# Tuning an antibody against serine/threonine/tyrosine-interacting-like protein 1

The target is serine/threonine/tyrosine-interacting-like protein 1, isoform X6, from Catarrhini: MTMMIQTLIVLAKELDAFQPYPIEIVPGEVFLGNFGQACDPKIQKDLKIKAHVNVSMDTGPFFAGDADKLLHIRIEDSPEAQILPFLRHMCHFIEIHLHLGSVVLIFSTQGISRSCAAVIAYLMHCNEQTLQRSWAYVKKCKNNMCPNRGLVSQLLEWEKTILGDSITDIMDPLY

The starting antibody Fv, numbered sequentially along each chain, is: VH: EVQLVESGGGLVQPGGSLRLSCAASGFTIEYYKMDWVRQAPGKGLEWVADVYVDVGISIYNQRFKGRFTLSVDRSKNTLYLQMNSLRAEDTAVYYCARPLFMGLTLAYWGQGTLVTVSS VL: DIQMTQSPSSLSASVGDRVTITCKASQDIRNRLAWYQQKPGKAPKLLIYSANKLQTGVPSRFSGSGSGTDFTLTISSLQPEDFATYYCQQTRLYPLTFGQGTKVEIK

This is the structural model for those sequences.
Amino acid sequence: MTMMIQTLIVLAKELDAFQPYPIEIVPGEVFLGNFGQACDPKIQKDLKIKAHVNVSMDTGPFFAGDADKLLHIRIEDSPEAQILPFLRHMCHFIEIHLHLGSVVLIFSTQGISRSCAAVIAYLMHCNEQTLQRSWAYVKKCKNNMCPNRGLVSQLLEWEKTILGDSITDIMDPLY
Amino acid sequence: EVQLVESGGGLVQPGGSLRLSCAASGFTIEYYKMDWVRQAPGKGLEWVADVYVDVGISIYNQRFKGRFTLSVDRSKNTLYLQMNSLRAEDTAVYYCARPLFMGLTLAYWGQGTLVTVSS
Amino acid sequence: DIQMTQSPSSLSASVGDRVTITCKASQDIRNRLAWYQQKPGKAPKLLIYSANKLQTGVPSRFSGSGSGTDFTLTISSLQPEDFATYYCQQTRLYPLTFGQGTKVEIK
């Protein structure tokens, strides 16, 4: 168990290192990547990325160049990290920039855990979809994605927020 | 229960100013997108502006050329629309609206408040 | 700005009729389209979001279809309470424009 799982984690990280460009998740709108890609001027120019969601502890110069177009969710890739409190704000940030016609890059250090969880959470919001369906879609786009177990459990809570929001809105006039 | 109550409409002369209020209850305004939509008498709906209160960014329909400004009083759970340099064509019912959960489409609407701009 | 054009501007129909309203966007809006119903003196009511998803509490005789630039609202069997004006709205790009409306009247 431990050796095989550790080998798979290492391979997932190495495969991601061979991916030169961010992955297109929402055509012409949302991309998924890593810190190196977020800092690469050629990639930023080629994809016309204008807004960034950084889901990591990494800091440094980014191609965006405008602090108003960066959302920094400072969490480590650990089961104890708390992403859930930021998900509403993140979805609002992404929506604003997409409505302005901007391309958004969501990234983390290696682009396999925290950023994948963030992308899944965004897709659940914008498509009003289950975790299972959004996960399957992102896995198809990026087969080496691997959110840690704490992030997965918080995505389950996010699912209740998205799909269970009808509880707080059960006072819809038709009922 | 989600409720939105607009107020502050009335008769104003061209060039004048008016501030509309949207008092929200049943939810915390900070965590939602809030919109103003207007409707001139006998006409269709026109989107005016929105704000994501938690992000602190307001976007305006450029047709109004900076004459309208959104503001929020979080302690009163209230959204405001400041309208300046009013013109006759600004005569409309102004609705405050909120999306169902996460800011895509407008599920909750107030009753509207009428603004009449005439001499 | 994205122009939203509804057809027809008005129609007359009888109770039980199948009614179809179209909405055309001047550019691709994917599935980012909502439909609203408005009765005289009332605020709009959300019917359909994301082009084809029925809002909670809206009768199943309402349905939406389409993607890209061409969208349709269908009422499968018109009821007396469905006589109203219907609006589409695109939610892809600012400004979040509405169609001009379609008035459905009693024949």

Every structure and binding effect here comes from computer prediction, not laboratory measurement.

## The edges of the interface

The first step combines heavy I59L, heavy Y108L and light T91V. The original residues respectively rest against target L100, hydrogen-bond to target D169 and graze target H99. Keep or toss? Either, since predicted binding hardly moves, so the starting design remains the template, our best so far. Heavy L59 only brushes the target and heavy L108 loses steady contact, suggesting that the D169 bonds are dispensable.

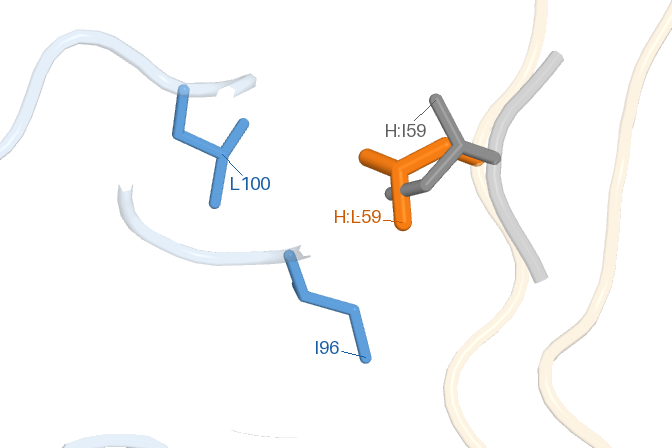
Heavy I59L beside target I96 and L100, with the old side chain gray, the new one orange and target residues blue. Each close-up shows one of several predicted models, with close polar atoms joined by dashes; the text counts only contacts that most of the models share.

Light R92 forms a salt bridge with target E29 and a backbone hydrogen bond to target H99. Does R92S disrupt association? No, predicted association is about the same, and the template stays. Serine makes neither bond, so they seem to add little here.

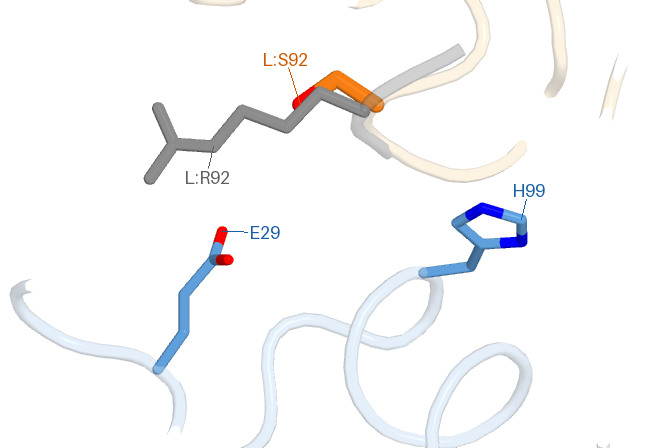
Light R92S with target E29 and H99.

## The heavy chain along the H92 helix

Next come heavy Y52F, V55Y and L104I. Heavy Y52 lies against target H92 and I96 and hydrogen-bonds to E95, while heavy V55 touches H92 and heavy L104 touches E95. How does this set rate? Most likely harmful to predicted binding, so it is dropped. Heavy Y55 gains contacts, including target H89 and F93, and heavy I104 meets target H99. But phenylalanine lacks the hydroxyl that bonds to E95, one possible cost among three changes.

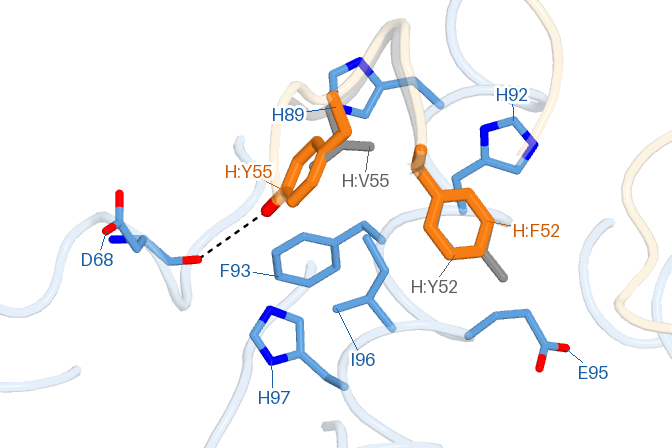
Heavy V55Y and Y52F near target H89, H92, F93, E95 and I96.

Heavy Y31 leans on target R88 and makes a backbone hydrogen bond to it. Does Y31D outperform the template? Yes, it is predicted to bind better and becomes the new template. The contacts are unchanged and do not explain the gain, though a negative charge beside arginine plausibly helps.

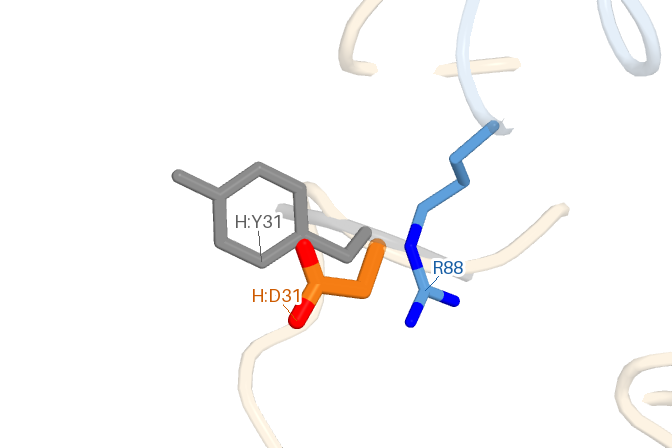
Heavy Y31D beside target R88.

Now take heavy Y32Q, D54K and F101Y. Heavy Y32 grazes target R88 and H92, heavy D54 hydrogen-bonds to H92, and heavy F101 sits against R88, W158, T161 and I162. Would this variant bind better or worse? Far worse, by prediction, and it is discarded. No reliable binding arrangement emerges. Reversing the charge beside H92 is one suspect, but nothing isolates it.

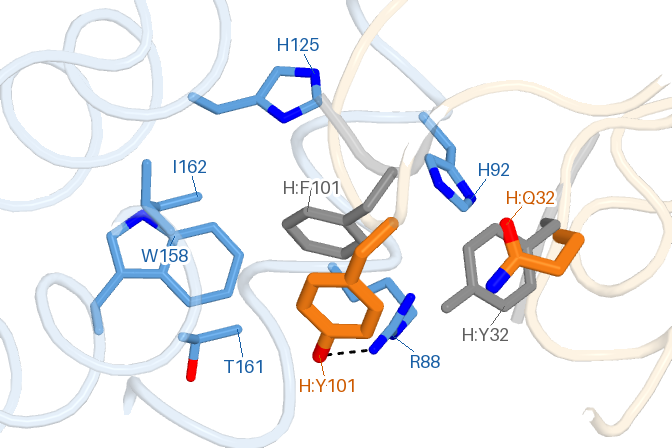
Heavy F101Y and Y32Q among target R88, H92, W158, T161 and I162.

## Both chains around I96 and H99

This step pairs heavy Y52F and I59T with light R30Y and R92L. The original heavy residues cover target H92, I96 and L100, and both light arginines form salt bridges with target E29. Keep or toss? Toss, as predicted binding falls sharply. The antibody's placement becomes uncertain. Losing both partners of E29 may matter more than losing one, though the heavy mutations could also be responsible.

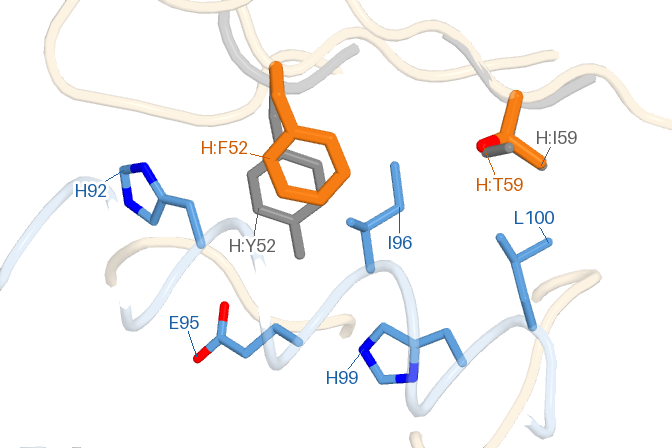
Heavy Y52F and I59T, overlaid on the earlier design's pose, near target H92, I96 and L100.

Heavy I57 touches target I96, light T91 makes a backbone hydrogen bond to target H99, and light L93 rests on that histidine. Do heavy I57V, light T91E and light L93E disrupt association? Yes, severely in the prediction, so the template stands. No dependable pose is found. Two neighboring glutamates may repel each other and be costly to bury.

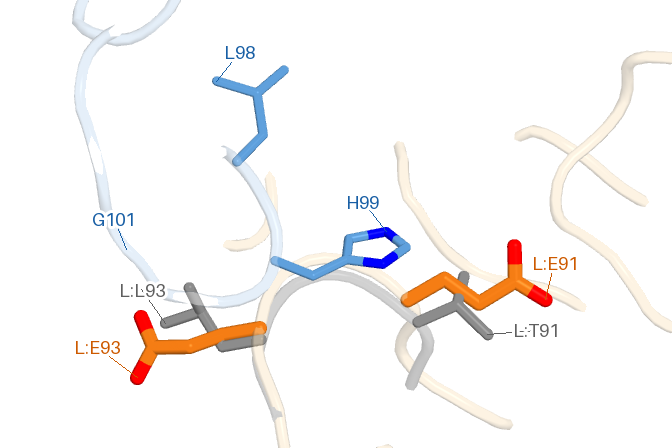
Light L93E and T91E near target L98, H99 and G101.

Heavy Y52 and I57 both cover target I96, while light Y94 lies against target H99 and L100 and bonds backbone to backbone with H99. How do heavy Y52E, heavy I57S and light Y94W rate? Very harmful to predicted binding, and they are rejected. With no trustworthy pose, we can only infer that polar replacements suit I96 poorly or that tryptophan crowds its site.

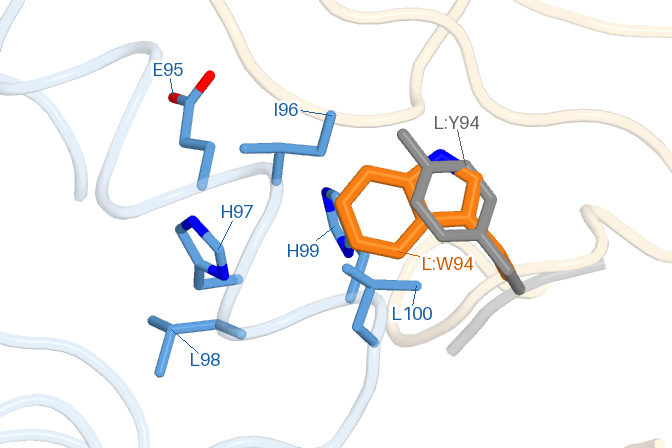
Light Y94W, overlaid on the earlier design's pose, near target H99 and L100.

Consider heavy V55L with light R92K and L96F. Heavy V55 touches target H92, light R92 bonds to target E29 and H99, and light L96 has no stable contact. Does this variant beat the template? Yes, predicted binding improves, and all three mutations carry forward. Heavy L55 spans target H89, H92 and F93, light F96 reaches H99, and heavy D54 gains a hydrogen bond to H89. Light K92 keeps only the backbone bond. Fuller packing probably accounts for the gain.

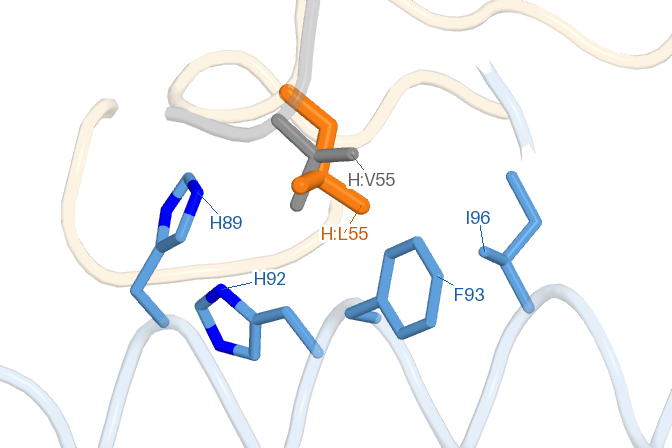
Heavy V55L with target H89, H92, F93 and I96.

## The third heavy loop and its neighbors

Here heavy L100R, F101L and M102G join light K53R. Heavy L100 has no steady partner, heavy F101 touches target R88, T161 and I162, and heavy M102 touches target E128 and I162. Light K53 bonds to the backbone of target N127. Better or worse? Better, in the prediction, and this becomes the template. Heavy R100 forms a salt bridge with E128, and light R53 bonds to the backbones of both N127 and E128. Heavy L101 retains T161 and I162, while heavy G102 makes little contact. The new polar bonds may outweigh the lost packing.

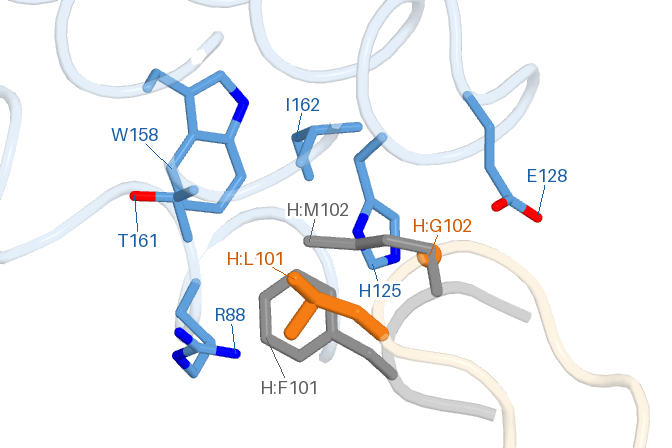
Heavy F101L and M102G near target R88, H125, E128, T161 and I162.

Heavy L55 covers target H89, H92 and F93, heavy L101 meets T161 and I162, and heavy G102 skims H125 and E128. Keep or toss heavy L55V, L101F and G102F? Toss, because modelled binding worsens. Both phenylalanines find contacts, but valine gives up target F93 and heavy D54 loses its bond to H89. Added bulk in one loop apparently fails to offset losses in the other.

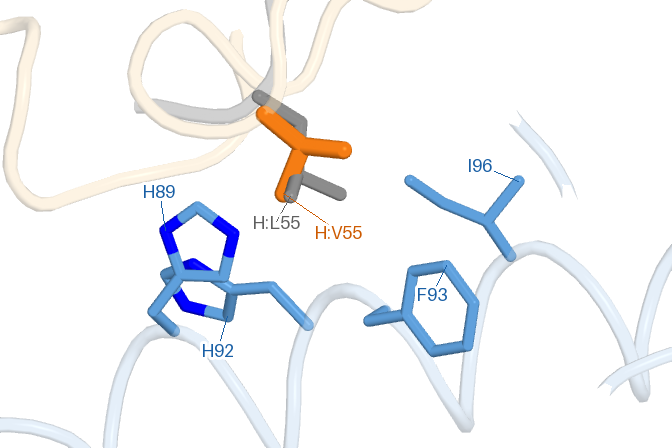
Heavy L55V with target H89, H92, F93 and I96.

The next step changes those same two leucines, with heavy L55N and L101M, and adds heavy I59Y, where isoleucine touches target I96 and L100. Is association disrupted? No, it is predicted to be similar, and the template stays. Heavy N55 hydrogen-bonds to target H89 as heavy D54 lets go, perhaps an even trade. Heavy M101 keeps leucine's partners, and heavy Y59 keeps target L100.

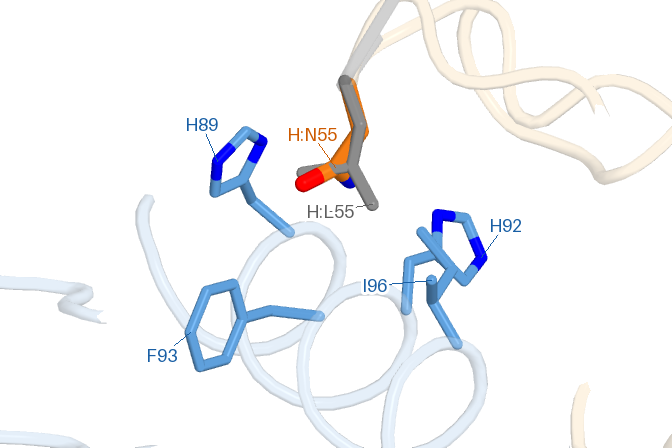
Heavy L55N with target H89, H92, F93 and I96.

Heavy D54 bonds to target H89 and H92, heavy R100 and light R53 engage target E128, and heavy G102 grazes it. How do heavy D54G, R100L and G102Y plus light R53K rate? Strongly harmful to predicted binding, so none is kept. Heavy Y102 settles against target E128 and I162, but the other three positions lose their bonds, and heavy Y52 loses its bond to target E95. Those polar losses are the likely cause.

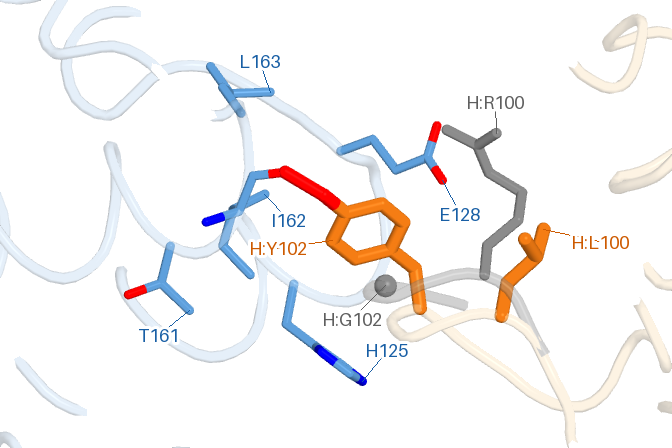
Heavy G102Y and R100L near target H125, E128, T161 and I162.

## Across the central helix

Heavy Y52 holds target H92, E95 and I96, heavy G102 sits near target H125 and E128, and light Y94 holds target H99 and L100. Do heavy Y52I, heavy G102R and light Y94Q outperform the template? No, predicted binding is far weaker, and they are set aside. The model cannot place the antibody reliably, perhaps because two central aromatic rings disappear together.

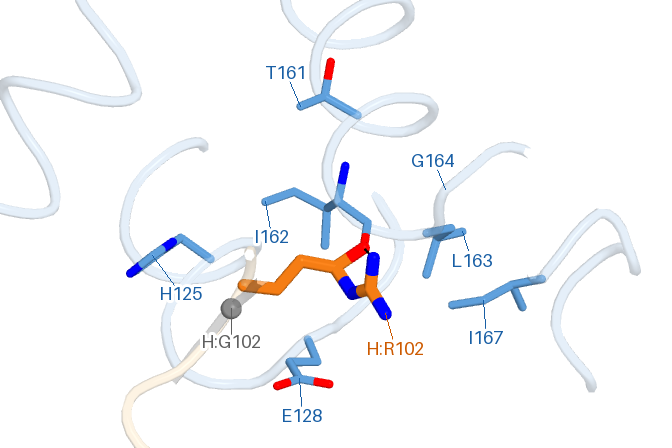
Heavy G102R near target H125, E128, T161 and I162.

Heavy I57 rests on target I96. Is I57V alone better or worse? Neither, by prediction, so isoleucine stays. Valine preserves the hydrophobic contact. This suggests that the light-chain glutamates drove the earlier loss involving I57V, although the template has since changed.

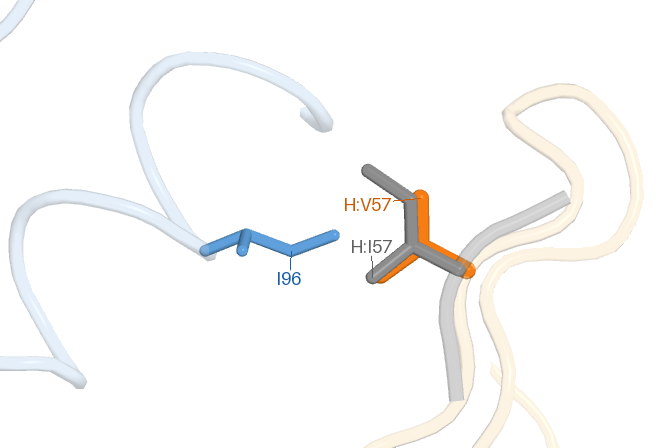
Heavy I57V against target I96.

Take heavy Y52T and G102Y with light Y49F and F96Y. Heavy Y52 holds target H92, E95 and I96, heavy G102 and light Y49 skim target E128, and light F96 touches target H99. Keep or toss? Toss, since computed binding declines. Heavy Y102 nestles among target R88, H125, W158, T161 and I162, light F49 presses on E128, and light Y96 hydrogen-bonds to H99. Yet heavy T52 misses E95, and light K92 trades its H99 bond for a salt bridge to target E29. The extra contacts apparently do not repay these losses.

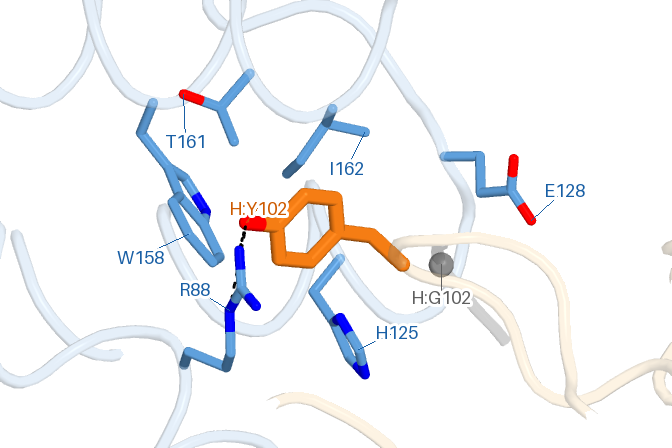
Heavy G102Y among target R88, H125, W158, T161 and I162.

## The complete interface

The best design carries heavy Y31D, V55L, L100R, F101L and M102G, with light K53R, R92K and L96F. It is predicted to bind far better than the start, with a confidently modelled interface.

Its sequence is: VH: EVQLVESGGGLVQPGGSLRLSCAASGFTIEDYKMDWVRQAPGKGLEWVADVYVDLGISIYNQRFKGRFTLSVDRSKNTLYLQMNSLRAEDTAVYYCARPRLGGLTLAYWGQGTLVTVSS VL: DIQMTQSPSSLSASVGDRVTITCKASQDIRNRLAWYQQKPGKAPKLLIYSANRLQTGVPSRFSGSGSGTDFTLTISSLQPEDFATYYCQQTKLYPFTFGQGTKVEIK

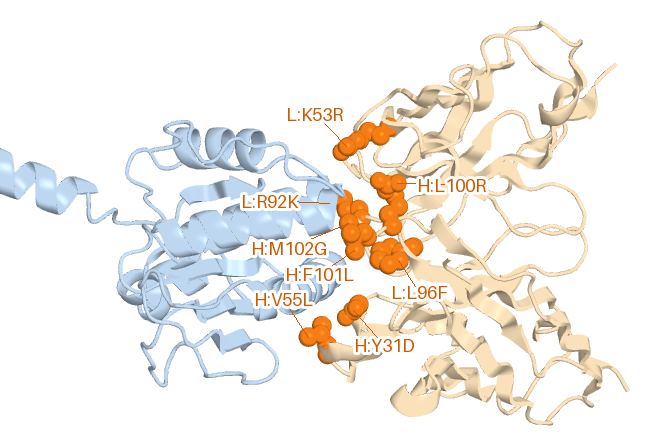
The final complex, with the target pale blue, the binder pale orange and side chains that differ from the start as orange spheres.

## What this target wants

The predictions favor close packing along the target helix from H89 to L100. That means tyrosine at heavy 52, leucine at heavy 55, hydrophobic residues at heavy 57 and 59, and light L93, Y94 and F96 around target H99.

Around that core, they favor aspartate at heavy 31 beside target R88 and at heavy 54 beside H89 and H92. Arginines suit heavy 100 and light 53 near target E128, and light 30 near E29. Leucine or methionine at heavy 101 covers target T161 and I162.

They argue against glutamates at light 91 and 93, replacing heavy Y52 or D54 or light Y94, and putting large residues in place of heavy G102. These warnings all come from combined mutations, so each is tentative. Only heavy Y31D shows a predicted gain on its own.